Scientist: A tryptophan sits at the end of a hydrophobic stretch of helix in our target, tetratricopeptide repeat protein 39A from Autobranchia. We start with a 76-residue minibinder that lays two helices across that site.

Target: MKKKPPTQEYCRLLTLELIFLWHAFPTCTLEELRPYLDVCDMQTDPKVFHLKCLLEGSIFKELGETQMAIQCLDESIARHHGLKEDYHVPAFAQFELASVYMRDPQME

Starting binder: LSFFFLDYRFSIFFARFAYLFSIFADVLANSDDPDDPDDEDDEEYYEVLFELVFELIFKFMKKQREEDERDRRRRR

Predicted structure:
Amino acid sequence: MKKKPPTQEYCRLLTLELIFLWHAFPTCTLEELRPYLDVCDMQTDPKVFHLKCLLEGSIFKELGETQMAIQCLDESIARHHGLKEDYHVPAFAQFELASVYMRDPQME
Amino acid sequence: LSFFFLDYRFSIFFARFAYLFSIFADVLANSDDPDDPDDEDDEEYYEVLFELVFELIFKFMKKQREEDERDRRRRR
Repeated sequence: MKKKPPTQEYCRLLTLELIFLWHAFPTCTLEELRPYLDVCDMQTDPKVFHLKCLLEGSIFKELGETQMAIQCLDESIARHHGLKEDYHVPAFAQFELASVYMRDPQME
Repeated sequence: LSFFFLDYRFSIFFARFAYLFSIFADVLANSDDPDDPDDEDDEEYYEVLFELVFELIFKFMKKQREEDERDRRRRR
């Protein structure tokens, strides 16, 4: 009857998701954000790639890595295509993309 | 727009928080089972869970402090 617990890596990713949802990444220092990228990089299960790409994109946005942020956010949307769950992920990816473009000095 | 986004984000936050909490609760409930053959790894797993809880609390509190500082600057 024992359920196998989720991996440490997965729990770390879900924790990072909560920090993202709280909108706390903008208050983080660069030294705080870099380990969060490592949390995303350690994920090897394709089932979470849409989520990790959202979080990576948001972190790259705060690091000022605009091209990497756009790349990751687009990847998150693409990787969610066809999934029947986690619909908030592509929605937040679109909002994060809008935020990236608004930080660009380009006029809208 | 920001009002609509805030409502959506809160609803998702609470759903995802409940999901993570259920994972933590399930892990804790299984650790009290004497039939679990993998007990040696559980201590490291619990240390990770504690680390994650503290990380959440610290980041939530830091976010609140930054908002309070922003509000003080606006009053100048």

Colleague: That tryptophan is the target's W22. All structures and binding effects here are computed, not measured. Each trial edits the reference, the best binder so far.

Scientist: Is it true that F13V/D41E/V48L would leave binding unaffected?

Colleague: No, predicted binding drops. The binder's F13 lies against target L18, L21 and W22, and the smaller valine no longer reaches W22. That may outweigh the wider reach of binder L48, though the edits aren't separated.

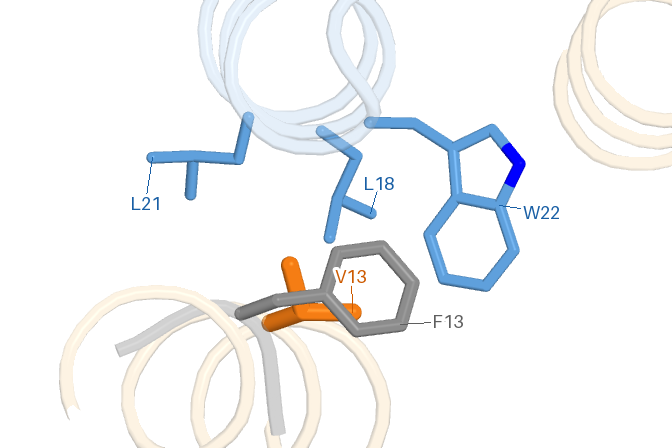
Binder edit F13V beside target L18, L21 and W22, with the old side chain gray, the new one orange and target residues blue. The close-ups each come from a single predicted structure, whose polar contacts are dashed; a bond that most other predictions lack is treated as absent in the text.

Scientist: Weaker or stronger with F5Y/I23F/K59Y?

Colleague: Much weaker, by prediction. No reliable bound arrangement emerges, so the new contacts are unknown. Tyrosine cannot keep binder K59's salt bridge to target E32, but any of these edits could be responsible.

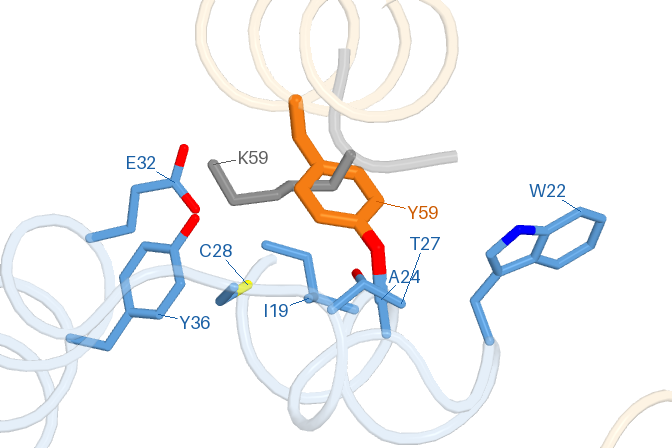
K59Y with target I19, W22, C28, E32 and Y36.

Scientist: True or false: L1M/D38Y/R76Q changes binding very little.

Colleague: False; predicted binding improves, and this becomes the reference. These loop positions have no lasting hold on the target before or after, so the contacts don't explain it.

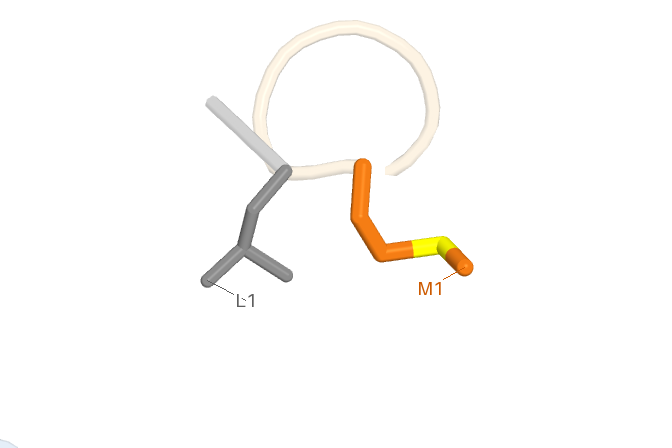
L1M, with no target residue near enough to draw.

Scientist: Gain, loss or no change from Y45F/E51R/E55D?

Colleague: Essentially no predicted change, so the reference stays. The binder gives up Y45's hydrogen bond to the target's P6 backbone, E51's salt bridge to target R12 and E55's hydrogen bond to target Y36. It shifts, and its F45 settles against target Q8, C11 and R12, perhaps compensating.

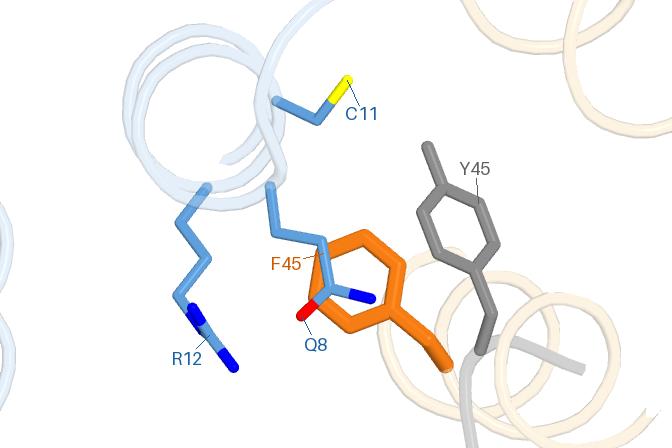
Y45F with target Q8, C11 and R12, the old binder overlaid on the new pose.

Scientist: Would I12F alone leave binding unaffected?

Colleague: No, computed binding falls. Binder I12, on the first helix, nestles among target L21, H88 and F92, while phenylalanine keeps only H88. I infer that the rigid ring fits this space poorly.

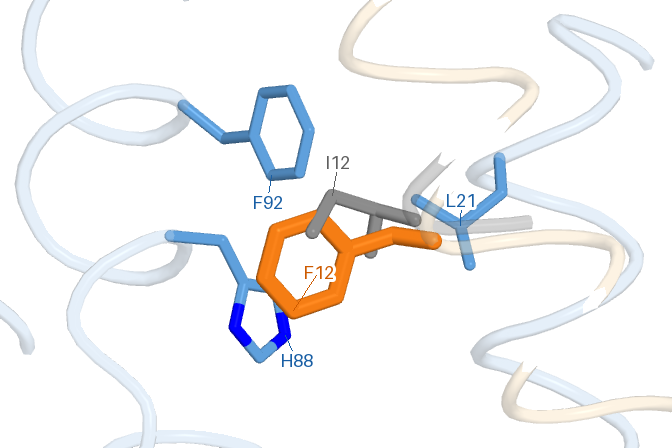
I12F with target L21, H88 and F92.

Scientist: Is the binder weaker or stronger with F17Y/V48Q/E51D?

Colleague: Far weaker in the prediction. Binder Y17 still meets target L18, but Q48 and D51 on its second helix let go of target Q8 and R12, and the binder shifts. Since losing the R12 salt bridge was tolerated earlier, I suspect the added polarity at 17 or 48.

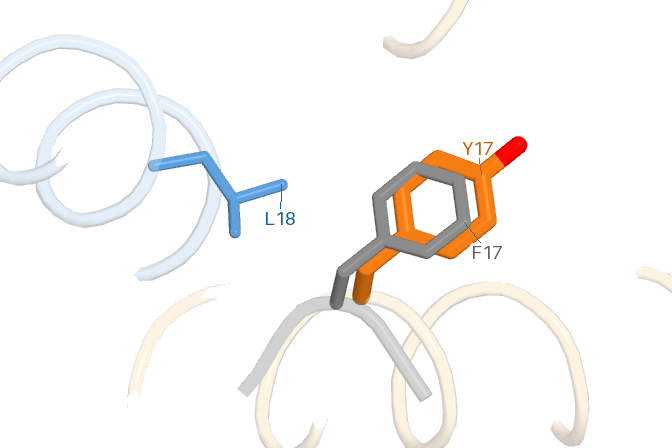
F17Y with target L18.

Scientist: True or false: F5W/R9K/E44Q makes little difference.

Colleague: False; modelled binding deteriorates. Binder W5 adds a contact with target A91, and position 44 still just grazes target Q8. Lysine, however, loses binder R9's hydrogen bonds to the backbone of target F20 and L21. Arginine's branched tip can donate to several acceptors, which may matter here.

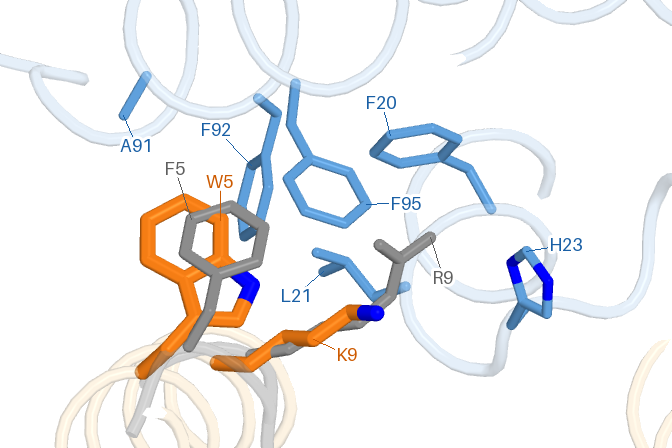
R9K and F5W with target F20, L21, A91, F92 and F95.

Scientist: Gain, loss or no change from Y8H/E44Y/K63N?

Colleague: A large predicted loss. Binder Y8 covers target H88 and F92, whereas histidine only brushes H88. Binder K63 stretches along target W22, H23 and A24, and the shorter asparagine keeps only W22. Both losses could contribute, despite binder Y44 now resting on target Q8.

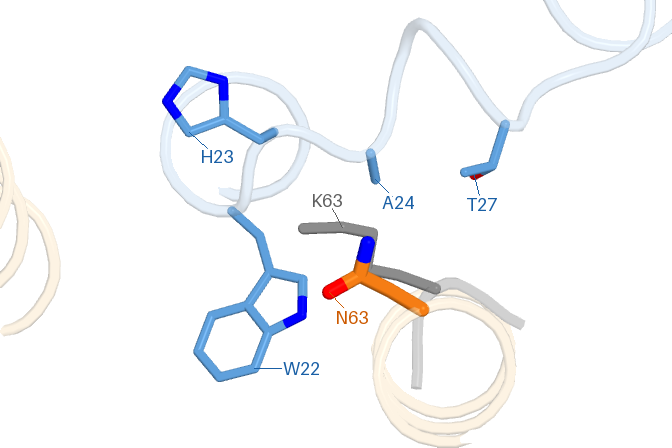
K63N with target W22, H23, A24 and T27.

Scientist: Is it true that F5E would leave binding unaffected?

Colleague: No, binding is predicted to rise, and the edit carries forward. The glutamate keeps target F95, loses F92 and sits near the like charge of target E96, which hardly looks helpful. But binder R9 gains a salt bridge to E96, a possible explanation.

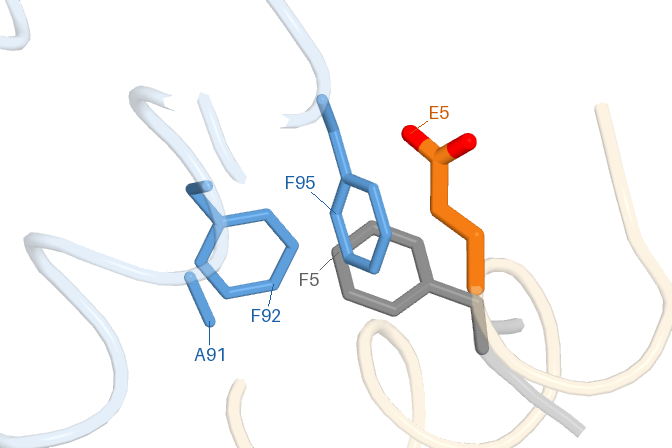
F5E with target A91, F92 and F95.

Scientist: Weaker or stronger with F10L/F13V/K63R?

Colleague: Predicted to be far weaker, with no dependable placement on the target. Binder F10 has no steady contact, but its F13 and K63 both touch target W22. Disturbing both may be costly, though that's only an inference.

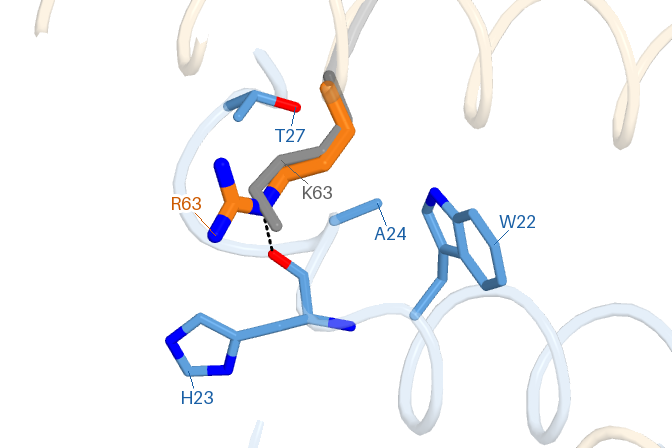
K63R with target W22, H23, A24 and T27.

Scientist: True or false: V27P/L56I/K62S barely changes binding.

Colleague: False; computed binding deteriorates sharply. In the binder, isoleucine at 56 loses target I19, and serine at 62 loses both the salt bridge to target E32 and the hydrogen bond to the target's T27 backbone. Proline at 27 may also disrupt the first helix, since it has no backbone hydrogen to donate.

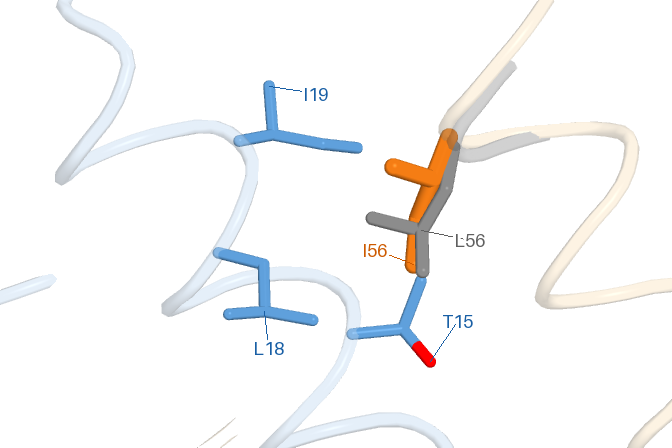
L56I with target T15, L18 and I19.

Scientist: Gain, loss or no change from F4L/L20F/I23M?

Colleague: A predicted gain, making this the reference. Binder F20 covers target L14 and L18 as leucine did, and the flexible M23 extends from target P6 to Y10 and L14. Binder V27 also meets P6. This fuller hydrophobic packing plausibly outweighs position 4 leaving target F95, but no edit can take sole credit.

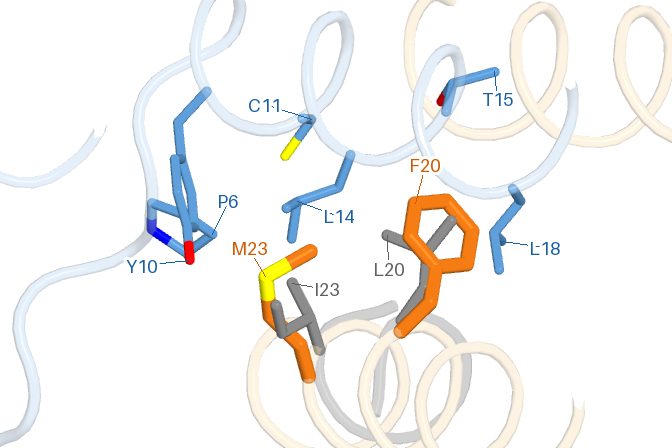
L20F and I23M with target P6, Y10, L14 and L18.

Scientist: Would F13V/F17L/V27M leave binding unaffected?

Colleague: No, expected binding drops steeply. Binder M27 loses target P6, while V13 and L17 keep their partners, this time including target W22. Smaller side chains may cover the surface around target L18 less fully. Every trial containing F13V has fared worse, though always with other edits.

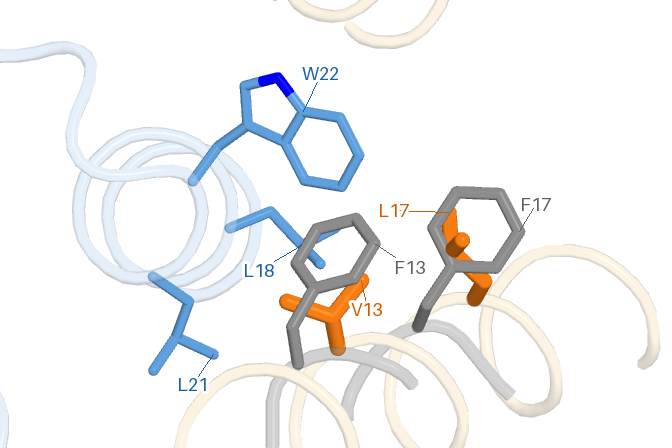
F13V and F17L with target L18, L21 and W22.

Scientist: Weaker or stronger with N30R/D41E/L56I?

Colleague: Neither, as predicted, and the reference stays. Binder R30 gains a hydrogen bond to the target's K3 backbone, I56 retains only target T15, and E41 makes no steady contact. A gain and a loss may cancel. It also suggests that L56I alone doesn't explain the earlier large drop.

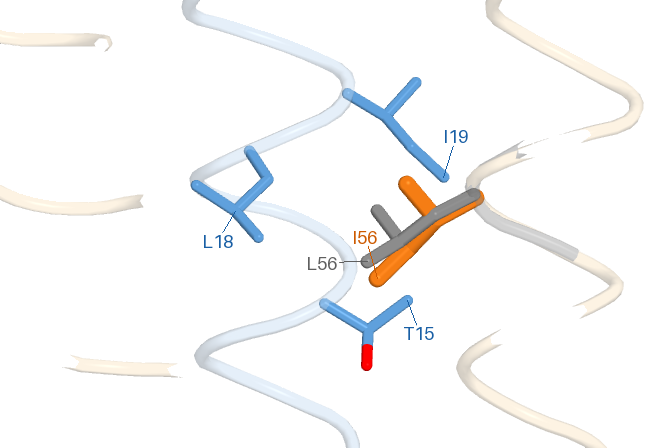
L56I with target T15, L18 and I19.

Scientist: True or false: I12F/D26N/F58L changes binding very little.

Colleague: False; predicted binding is far worse, and the complex is too uncertain to read contacts from. I12F was already unfavorable alone, and D26N removes the charge that pairs with target K3. Binder F58 has no steady target contact to lose.

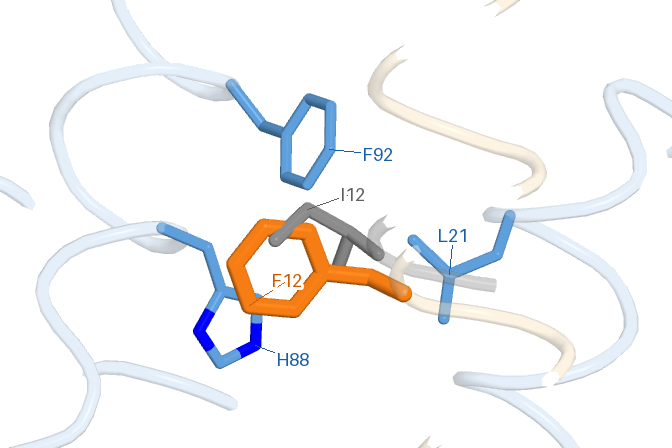
I12F with target L21, H88 and F92.

Scientist: Gain, loss or no change from K59M?

Colleague: A large computed loss. Methionine still lies against target I19 and C28 and adds A24, but lysine's salt bridge to target E32 and hydrogen bond to Y36 disappear. The side chains are similar in length, so the charged tip appears to be what counts.

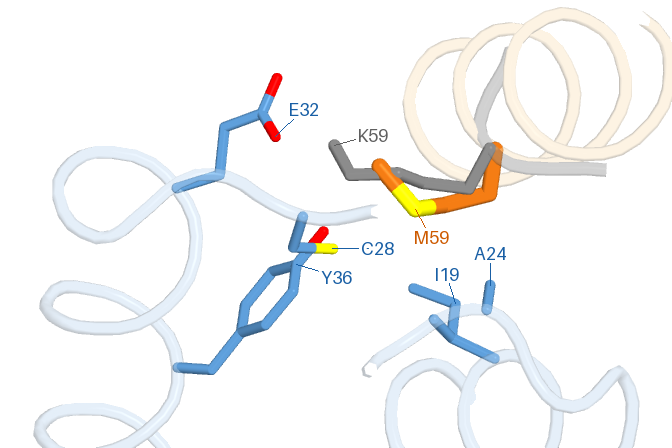
K59M with target I19, A24, C28, E32 and Y36.

Scientist: Is it true that I12M/Y19W/Y45H would leave binding unaffected?

Colleague: No, modelled binding falls a long way. Binder M12 keeps its partners and W19 adds target Y10, but H45 loses the hydrogen bond to the target's P6 backbone and only skims nearby residues. Phenylalanine was tolerated at 45 without that bond, so poorer packing is a likelier cause, although the other edits may contribute.

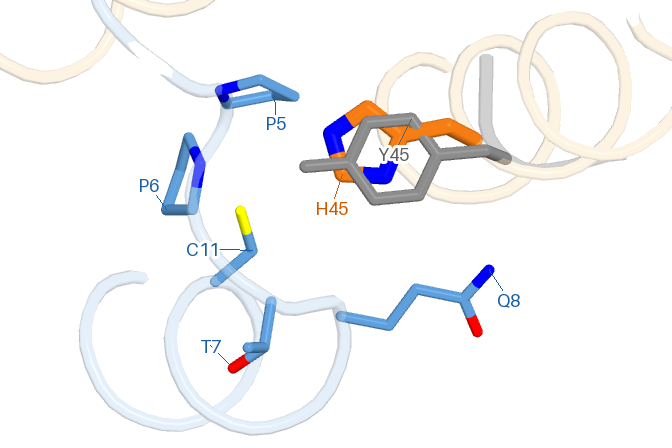
Y45H with target P5, P6, T7, Q8 and C11.

Scientist: Which design comes out best overall?

Colleague: The one combining L1M/D38Y/R76Q, F5E and F4L/L20F/I23M. It is predicted to bind far better than the start, with a confidently modelled interface.

Final binder: MSFLELDYRFSIFFARFAYFFSMFADVLANSDDPDDPYDEDDEEYYEVLFELVFELIFKFMKKQREEDERDRRRRQ

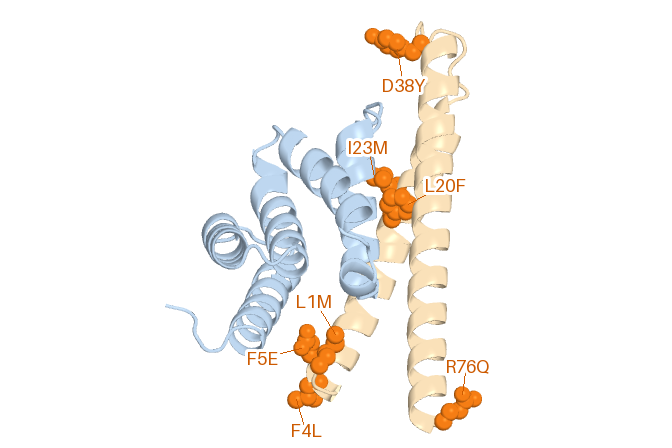
The final complex, with the target pale blue, the binder pale orange and side chains that differ from the start as orange spheres.

Scientist: So what does this target want from a binder?

Colleague: The predictions favor hydrophobic cover along the target's L14, L18, L21 and W22, supplied by binder F13, F17 and F20, with M23 reaching toward target P6 and Y10. By target H88 and F92, they favor isoleucine at binder position 12 and tyrosine at 8, with glutamate rather than phenylalanine at 5. The binder's second helix adds nonpolar packing through Y45, V48, L52 and L56.

Around that core, they favor long, positively charged side chains: binder K59 and K62 at target E32, K63 along the backbone by target W22, and R9 between the target's F20 backbone and E96. Binder E51 and E55 look more negotiable.

The clearest things to avoid, each tested alone, are phenylalanine at binder position 12 and uncharged methionine at 59. With less certainty, the predictions also disfavor shrinking the binder's aromatics at 8, 13, 17 and 45, shortening its side chains at 9, 62 and 63, and putting proline in its first helix.